# Shaping an antibody against a Streptomyces acyl carrier protein

A helix-borne phenylalanine, contacted by several light-chain residues at once, marks this site on a Streptomyces acyl carrier protein. The binder is an antibody Fv, with VH and VL each numbered sequentially along the chain. All structures and binding effects here are inferred by computation, not observed in experiments.

Target: MPAAEIEKVVVEEWCAILETPDHTPDDEFFALGGNSLMAVEFVAKVEQRLGFAFPFEALFVEGTLGSVIEACRSVGAEAS

Starting design: VH: EVQLQESGPSLVKPSQTLSLTCSVTGDSLTLGRWSWIRKFPGNKLEYMGYIEKSGKTNYHPSLKSRISITRDTSKNQHYLQLSSVTTEDTATYYCANSLLDYWGEGTLVTVSA VL: DIVLTQSPATLSVTPGDSVSLSCRASQSIILALHWYQQKSHESPRLLIKYAMLRESGIPSRFSGSGSGTDFTLSINSVETEDFGMYFCQQSRLLPYTFGGGTKLEIK

Folding the sequences together gives this model.
């Protein structure tokens, strides 16, 4: 799967779950009002669209949009 | 929908190599990792390892010296080999997708003299 | 390896009872805990993923809760088709590990 498609999927689901059109790589999911239920819903939707396991630590330990995109790209490269 | 089916011998002698095939139908090998799991008598489940589309593998540390997971993308098949088996390897063997939401039917392999 | 400890080993109940099954992890798995049902001669069936998300087609009487190291699967008003084995599984660290299971059986 192309890296640009992975980023598109992550950003779309991120913005949808957080209910915002704005995003930067430094945005933090939990600082922007995300909670645990929203987080697991976001993870599940990204997994459904991308077809590979979501890199859980990127969201729950690092927590930035940039870290999530980069981790998903890395997993997607190994899975393809 | 993805469907998985294990096949192979149901009886293997100690010290031999256990060899199983996972046949995948539907939207198969584009789904990333393909896993092998086994269930021992007494309902203990063990995740054995996976193979990715790239051919990269990851194995449970306790099996690393004896396990091989391979694939043939032209046949939509994944293969498990477990060498030097003992009676303790008697189990039902499952293949599953990367998210562990699609599982094969399982196949019982008995290791007995 | 992350050890998952399920308790109790067996729950004997009458249909209509409500039950809770426990799964405890040897270290934090955040929310990376999944619940499976396995009936005799069947493959495991995913019920709940990420501690709390019910899979499509799973009845609403099943729910999950918890985070960190302490997780619960709840079944409100057990039905006859619910008897069988229940396993938890963690996906935070490789190798993935399963709990020892809880057998839900008719009293």
């Amino acid at each position: 799967m192309p890296a640009a498609e992975i980023e598109k999927v992550v950003v779309e689901e991120w913005c949808a779950i957080l209910e915002t059109p704005d995003h930067t790589p430094d945005d933090e999911f939990f600082a922007l009002g995300g909670n645990s239920l929203m987080a697991v819903e976001f993870v599940a939707k990204v997994e459904q669209r991308l077809g590979f396991a979501f890199p859980f630590e990127a969201l729950f330990v690092e927590g930035t949009l940039g870290s999530v995109i980069e981790a998903c790209r890395s997993v997607g490269a190994e899975a393809s | 929908e993805v469907q998985l089916q294990e096949s192979g011998p149901s009886l293997v002698k100690p010290s031999q190599t256990l060899s199983l095939t996972c046949s995948v139908t539907g939207d198969s090998l584009t789904l990333g990792r393909w896993s092998w799991i086994r269930k021992f008598p007494g309902n203990k489940l063990e995740y054995m390892g996976y193979i990715e589309k790239s051919g990269k593998t990851n194995y449970h540390p306790s099996l690393k010296s004896r396990i091989s997971i391979t694939r043939d993308t032209s046949k939509n098949q994944h293969y498990l080999q477990l060498s030097s088996v003992t009676t303790e390897d008697t189990a039902t063997y499952y293949c599953a997708n990367s998210l562990l939401d699609y599982w094969g039917e399982g196949t019982l392999v008995t290791v007995s003299a | 390896d992350i050890v998952l400890t399920q308790s109790p080993a067996t729950l004997s109940v009458t249909p209509g009872d409500s039950v809770s099954l426990s799964c405890r992890a040897s270290q934090s798995i955040i929310l990376a805990l999944h619940w499976y049902q396995q009936k005799s001669h069947e493959s495991p069936r995913l019920l709940i993923k990420y501690a709390m998300l019910r899979e499509s087609g799973i009845p609403s009487r099943f729910s999950g809760s918890g985070s960190g190291t302490d997780f619960t699967l709840s079944i409100n008003s057990v039905e006859t088709e619910d008897f069988g084995m229940y396993f938890c599984q963690q996906s935070r660290l490789l190798p993935y590990t399963f709990g020892g299971g809880t057998k839900l059986e008719i009293k």

At the outset, VL covers a hydrophobic patch around target Val40, Phe56 and Phe60. VL Tyr50 hydrogen-bonds to target Glu47, and VL Arg92 forms a salt bridge with target Glu57. VH touches Glu47 and the target's C-terminal end. Each mutant is built on and compared with the working design, the best so far.

## 1. VL Ala32 and Tyr50

With VL Ala32 to Leu and VL Tyr50 to Ile, predicted binding is weaker. Tyr50 lies against target Val40, Val43 and Phe56 while bonding to Glu47. Isoleucine keeps the hydrophobic contacts but cannot make that bond, and both new side chains reach target Phe60.

The pose shifts: VL Lys49 pairs with Glu47, while VH Glu52 and Ser54 let go of target Glu78. The added packing apparently fails to repay the losses.

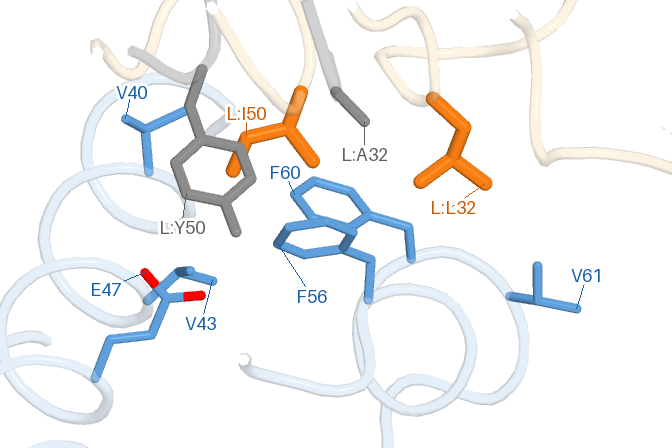
VL Tyr50 to Ile and Ala32 to Leu near target Val40, Glu47, Phe56 and Phe60, with old side chains gray, new ones orange and target residues blue. The close-ups each come from a single predicted structure, whose polar contacts are dashed; the description keeps to bonds found in a majority of the models.

## 2. VL Ile29 and Tyr50

Swapping VL Ile29 to Thr and VL Tyr50 to Phe makes predicted affinity fall steeply. The mutant cannot be placed reliably on the target. Phenylalanine lacks the hydroxyl that bonds to target Glu47, a plausible cost. Ile29 only grazes target Phe56, but a polar replacement might unsettle its loop.

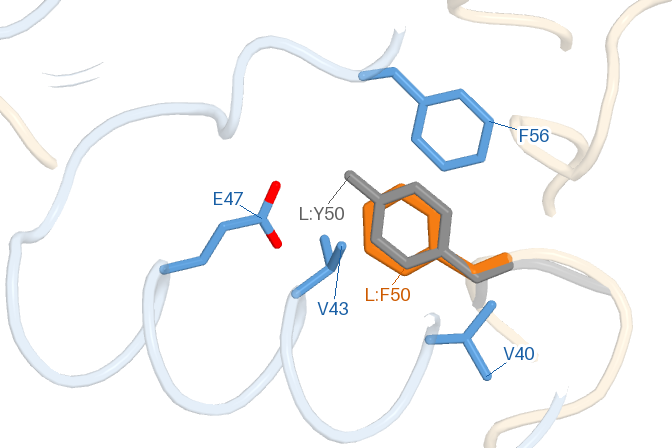
VL Tyr50 to Phe, overlaid on the earlier pose beside target Val40, Val43, Glu47 and Phe56.

## 3. VH Leu29 and VL Met52

VH Leu29 to Lys with VL Met52 to Leu is predicted to boost binding. VL Leu52 keeps methionine's contacts with target Leu37 and Val40 and adds Ser36, so a branched side chain may fit this helix better. VH Lys29 brushes target Gln48 and Gly51, where leucine had no steady contact.

VH Glu52 also eases away from target Glu78, perhaps relieving repulsion between the acids. Credit cannot be divided, and both swaps enter the working design.

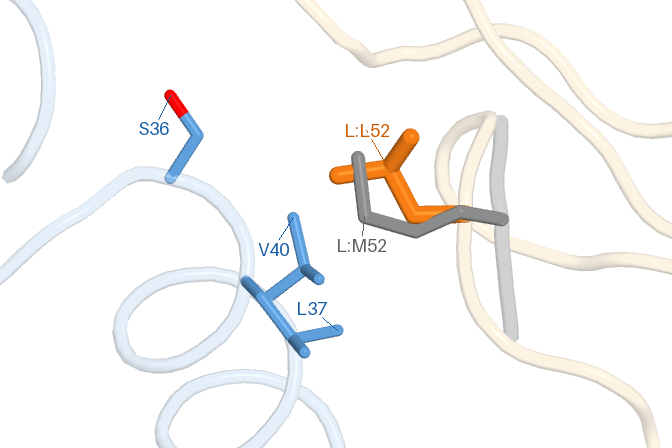
VL Met52 to Leu beside target Ser36, Leu37 and Val40.

## 4. VH Glu52 and Leu99

Predicted affinity falls with VH Glu52 to Ile and VH Leu99 to Val. Ile52 rests against target Glu78, which the glutamate only skimmed, but offers its charge no partner. The shorter Val99 nearly loses leucine's contact with target Glu47, suggesting that this CDR-H3 position needs reach.

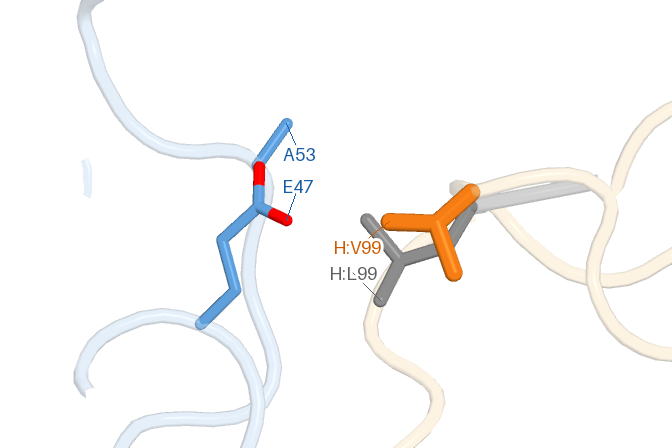
VH Leu99 to Val near target Glu47 and Ala53.

## 5. VL Tyr50 and Leu52

The mutant carrying VL Tyr50 to Trp and VL Leu52 to Tyr is far inferior by the score. No dependable pose emerges. Both original residues lie against target Val40, so two larger rings may crowd that helix, and tryptophan cannot reproduce tyrosine's hydroxyl bond to target Glu47.

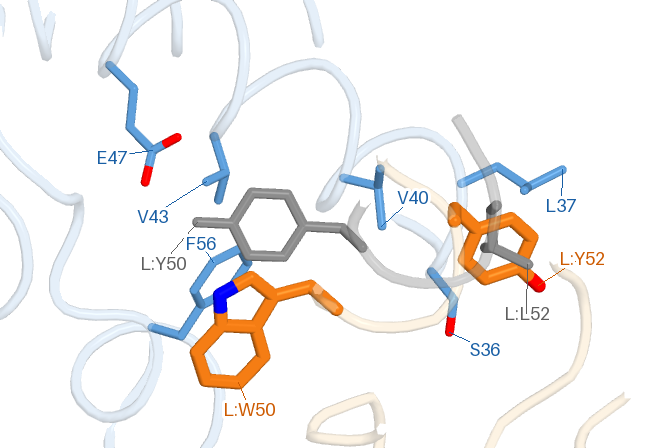
VL Tyr50 to Trp and Leu52 to Tyr with target Leu37, Val40, Glu47 and Phe56.

## 6. VH Gly32 and Ser98

VH Gly32 to Asp plus VH Ser98 to Gly is predicted to diminish binding. Both original residues lightly touch target Gly51. Asp32 gets no further, and Gly98 loses the contact. These small changes explain little, though an unpaired charge or a looser CDR-H3 could contribute.

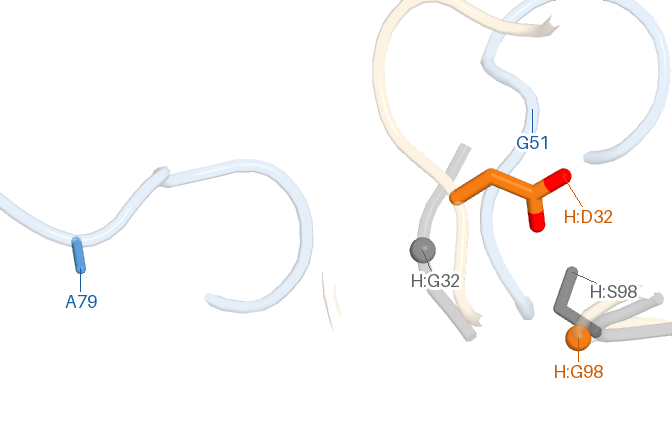
VH Gly32 to Asp and Ser98 to Gly near target Gly51 and Ala79.

## 7. VH Gly32 and Leu99

Predicted binding is stronger after VH Gly32 to Leu and VH Leu99 to Phe. Where glycine merely grazed target Gly51, Leu32 settles against Gly51, Phe52 and Ala79. Phe99 keeps the contact with target Glu47 and extends to Gly51 and Phe52.

A glycine leaves its backbone accessible, and together the larger hydrophobic side chains probably fill open space over this target loop. Both join the working design.

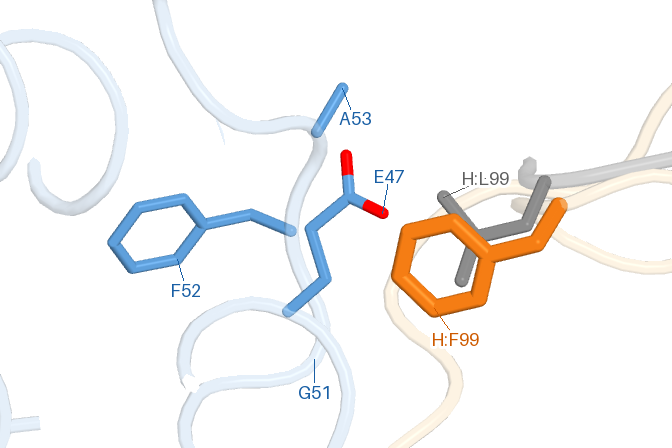
VH Leu99 to Phe beside target Glu47, Gly51, Phe52 and Ala53.

## 8. VH Arg33 and Glu52

When VH Arg33 goes to Tyr and VH Glu52 to Trp, predicted affinity falls sharply. Tyr33 firms up a faint contact with target Ala53, and Trp52 adds target Phe52 to its contact with Ala79. VH Ser54, however, leaves target Ser80. That loss hardly explains so large a drop; the rings may strain the VH loops.

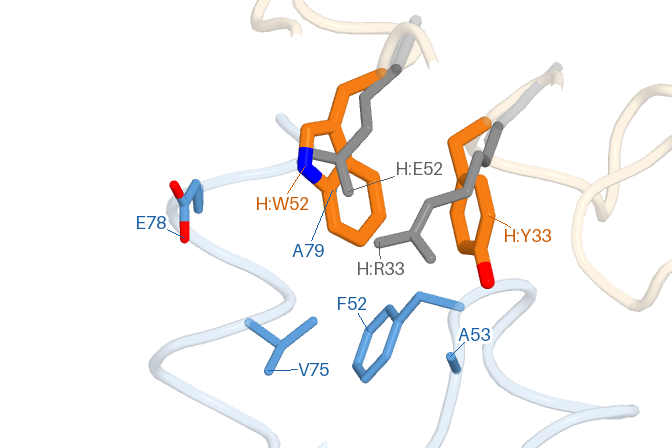
VH Glu52 to Trp and Arg33 to Tyr near target Phe52, Ala53 and Ala79.

## 9. VL Leu53 and Arg92

VL Leu53 to Phe and VL Arg92 to Leu leave predicted binding much weaker. The mutant has no trustworthy placement. Leucine cannot replace arginine's salt bridge to target Glu57, and a rigid ring may fit poorly where Leu53 meets target Val40 and Glu41.

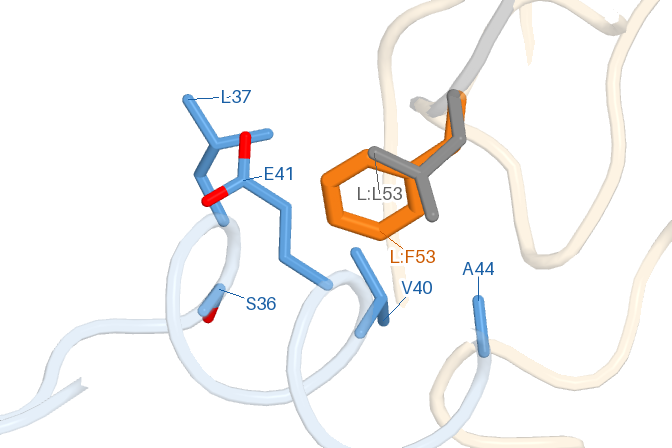
VL Leu53 to Phe, overlaid on the earlier pose near target Val40, Glu41 and Ala44.

## 10. VL Tyr50 and Arg92

Combining VL Tyr50 to Phe with VL Arg92 to Gln is predicted to diminish binding greatly. The antibody adopts a different pose. Phe50 retains target Val40 and Phe56 but trades Val43 and Glu47 for Ser36 and Phe60. Gln92, its salt bridge to target Glu57 gone, just grazes Ser36. The two lost polar links may help orient VL on the hydrophobic patch.

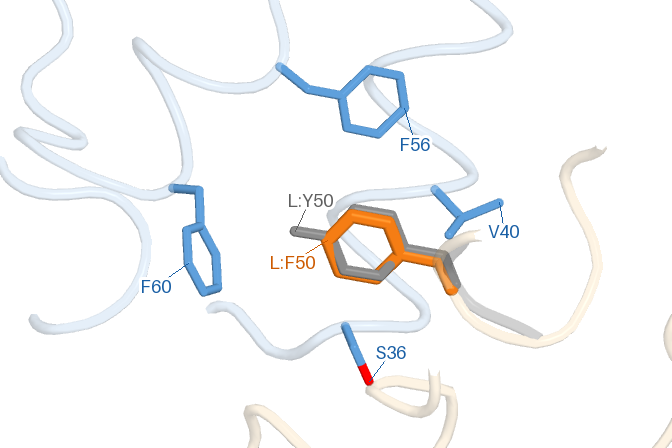
VL Tyr50 to Phe, with the old binder overlaid on the new pose, near target Ser36, Val40, Phe56 and Phe60.

## 11. VH Leu32 and Lys56

With VH Leu32 to Trp and VH Lys56 to Arg, the mutant is inferior by the score. Trp32 stays on target Gly51 and Phe52 and hydrogen-bonds to the Gly51 backbone, but loses Ala79. Arg56 keeps lysine's salt bridge to target Glu78 without its packing.

VH Glu52 also leaves Ala79, and VH Ser54 loses hydrogen bonds to the backbone of Glu78 and Ala79. The extra bulk may push the target's tail away.

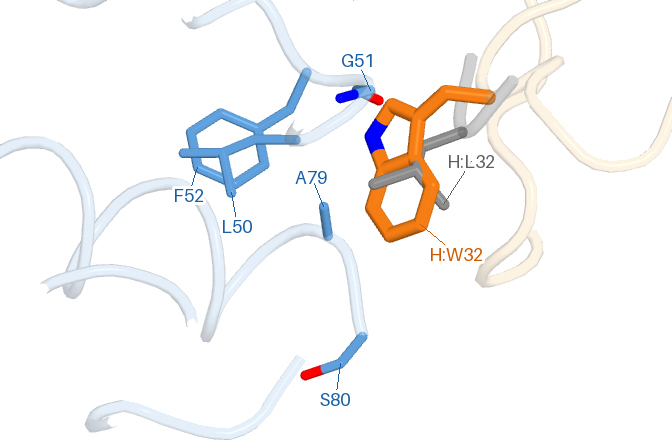
VH Leu32 to Trp near target Gly51, Phe52 and Ala79.

## 12. VL Ile30 and Arg92

Predicted affinity falls a long way with VL Ile30 to Trp and VL Arg92 to Tyr. Trp30 keeps target Phe56 and Phe60 and adds Val61. Tyr92 packs and hydrogen-bonds with target Glu57 in place of the salt bridge, while VH Ser54 loses its backbone bond to target Ala79. A neutral donor may be a poor substitute for positive charge, though tryptophan's bulk could also matter.

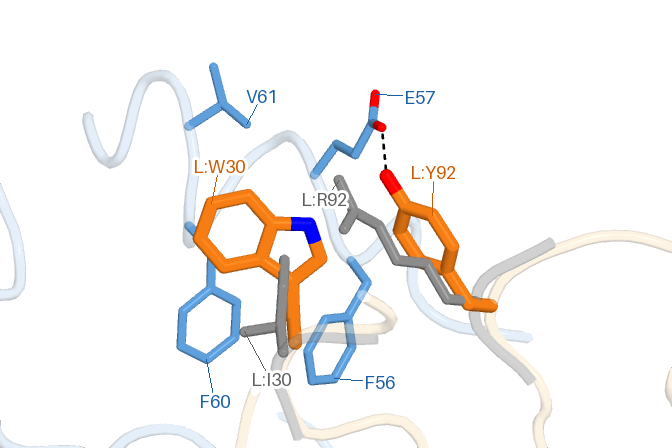
VL Ile30 to Trp and Arg92 to Tyr beside target Phe56, Glu57, Phe60 and Val61.

## 13. VH Leu31 and VL Lys49

The swaps VH Leu31 to Gly and VL Lys49 to Arg make predicted affinity rise. Gly31 lightly touches target Gly51, where leucine had no steady contact. Framework residue Arg49 skims target Ala44, just as lysine did.

The clearest gain is next to Gly31: VH Leu32 forms a backbone-to-backbone hydrogen bond with Gly51. Glycine's flexibility may allow this approach, although neither swap is tested alone. The working design takes both.

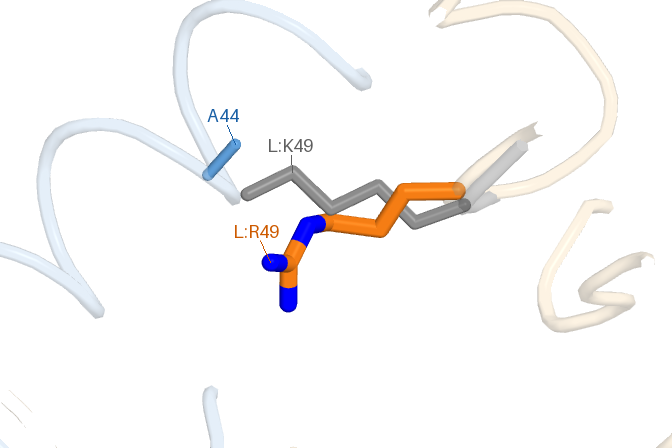
VL Lys49 to Arg beside target Ala44.

## 14. VH Phe99 and VL Tyr50

For VH Phe99 to His with VL Tyr50 to Met, predicted binding is far weaker. The pose is too uncertain to read contacts. Both original rings meet target Glu47. Methionine cannot replace tyrosine's hydrogen bond, and the more polar histidine may cover target Gly51 and Phe52 less well.

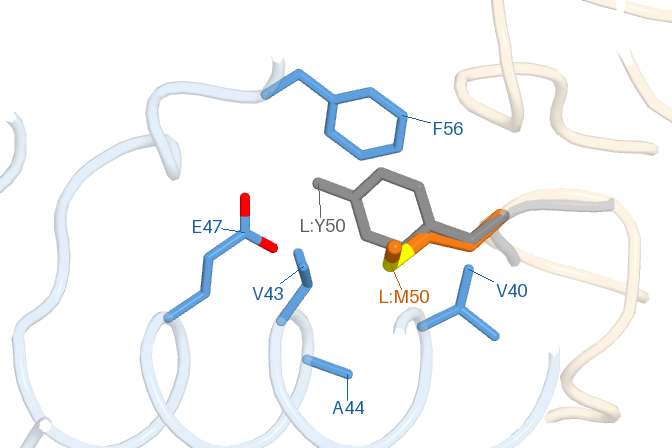
VL Tyr50 to Met, overlaid on the earlier pose near target Val40, Val43, Glu47 and Phe56.

## 15. VH Glu52 and Ser54

VH Glu52 to Leu alongside VH Ser54 to Leu proves far inferior by the score. Leu54 still rests on target Ser80, but Leu52 only brushes Ala79, where glutamate packed, and Glu78. VH Leu32 loses both Ala79 and its backbone bond to target Gly51. Hydrophobic swaps in CDR-H2 thus seem to disturb neighboring CDR-H1.

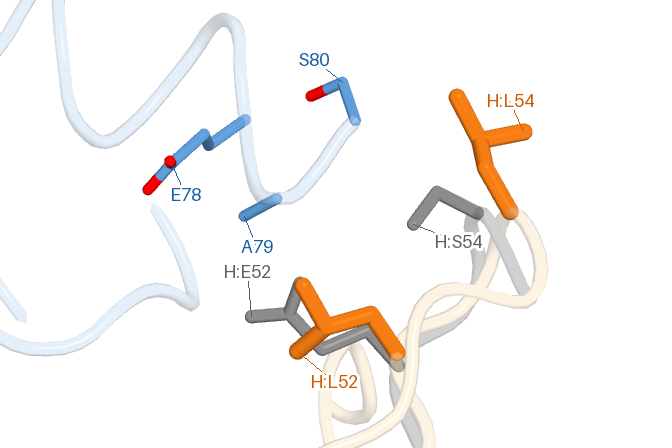
VH Ser54 to Leu and Glu52 to Leu near target Glu78, Ala79 and Ser80.

## 16. VL Tyr50 and Leu53

Introducing VL Tyr50 to His and VL Leu53 to His is predicted to diminish binding severely. No reliable complex results. Both swaps put polar rings where the old side chains covered target Val40, and histidine may be too short to reach target Glu47 as tyrosine does.

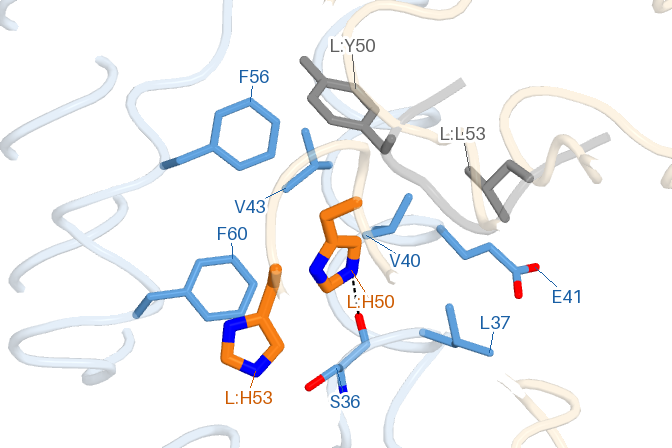
VL Tyr50 to His and Leu53 to His with target Val40, Glu41, Val43 and Phe56.

## What this target wants

Mutant 13 is the best overall, with a confidently modelled interface and far stronger predicted binding than the start. It carries VH Lys29, Gly31, Leu32 and Phe99, and VL Arg49 and Leu52.

Final design: VH: EVQLQESGPSLVKPSQTLSLTCSVTGDSKTGLRWSWIRKFPGNKLEYMGYIEKSGKTNYHPSLKSRISITRDTSKNQHYLQLSSVTTEDTATYYCANSFLDYWGEGTLVTVSA VL: DIVLTQSPATLSVTPGDSVSLSCRASQSIILALHWYQQKSHESPRLLIRYALLRESGIPSRFSGSGSGTDFTLSINSVETEDFGMYFCQQSRLLPYTFGGGTKLEIK

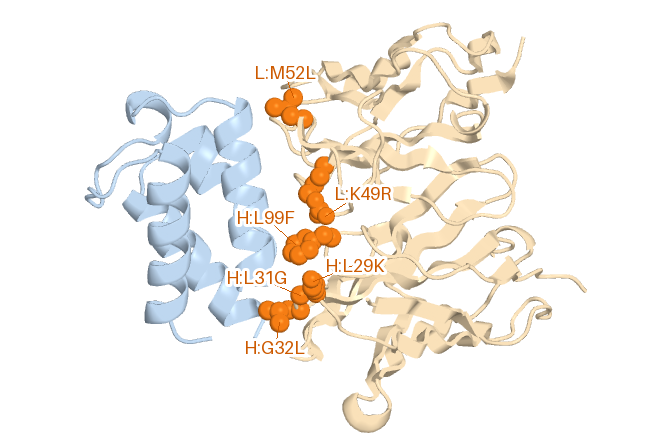
The final complex, with the target pale blue, the binder pale orange and side chains that differ from the start as orange spheres.

Over target Leu37, Val40, Phe56 and Phe60, the predictions favor compact hydrophobic side chains: VL Ile30, Leu31, Ala32, Leu52 and Leu53. They also favor VL Tyr50, which both packs and bonds to target Glu47, and VL Arg92, whose charge pairs with target Glu57. Every mutant replacing either fares worse, though always with a second swap present.

At target Gly51 and Phe52, they favor VH Leu32 and Phe99, with a flexible Gly31 alongside. The target's tail appears to suit polar partners: VH Glu52, Ser54 and Lys56, the last paired with target Glu78.

The predictions disfavor hydrophobic replacements at VH position 52, extra aromatic bulk on the VL patch, and added packing that costs a hydrogen bond or salt bridge.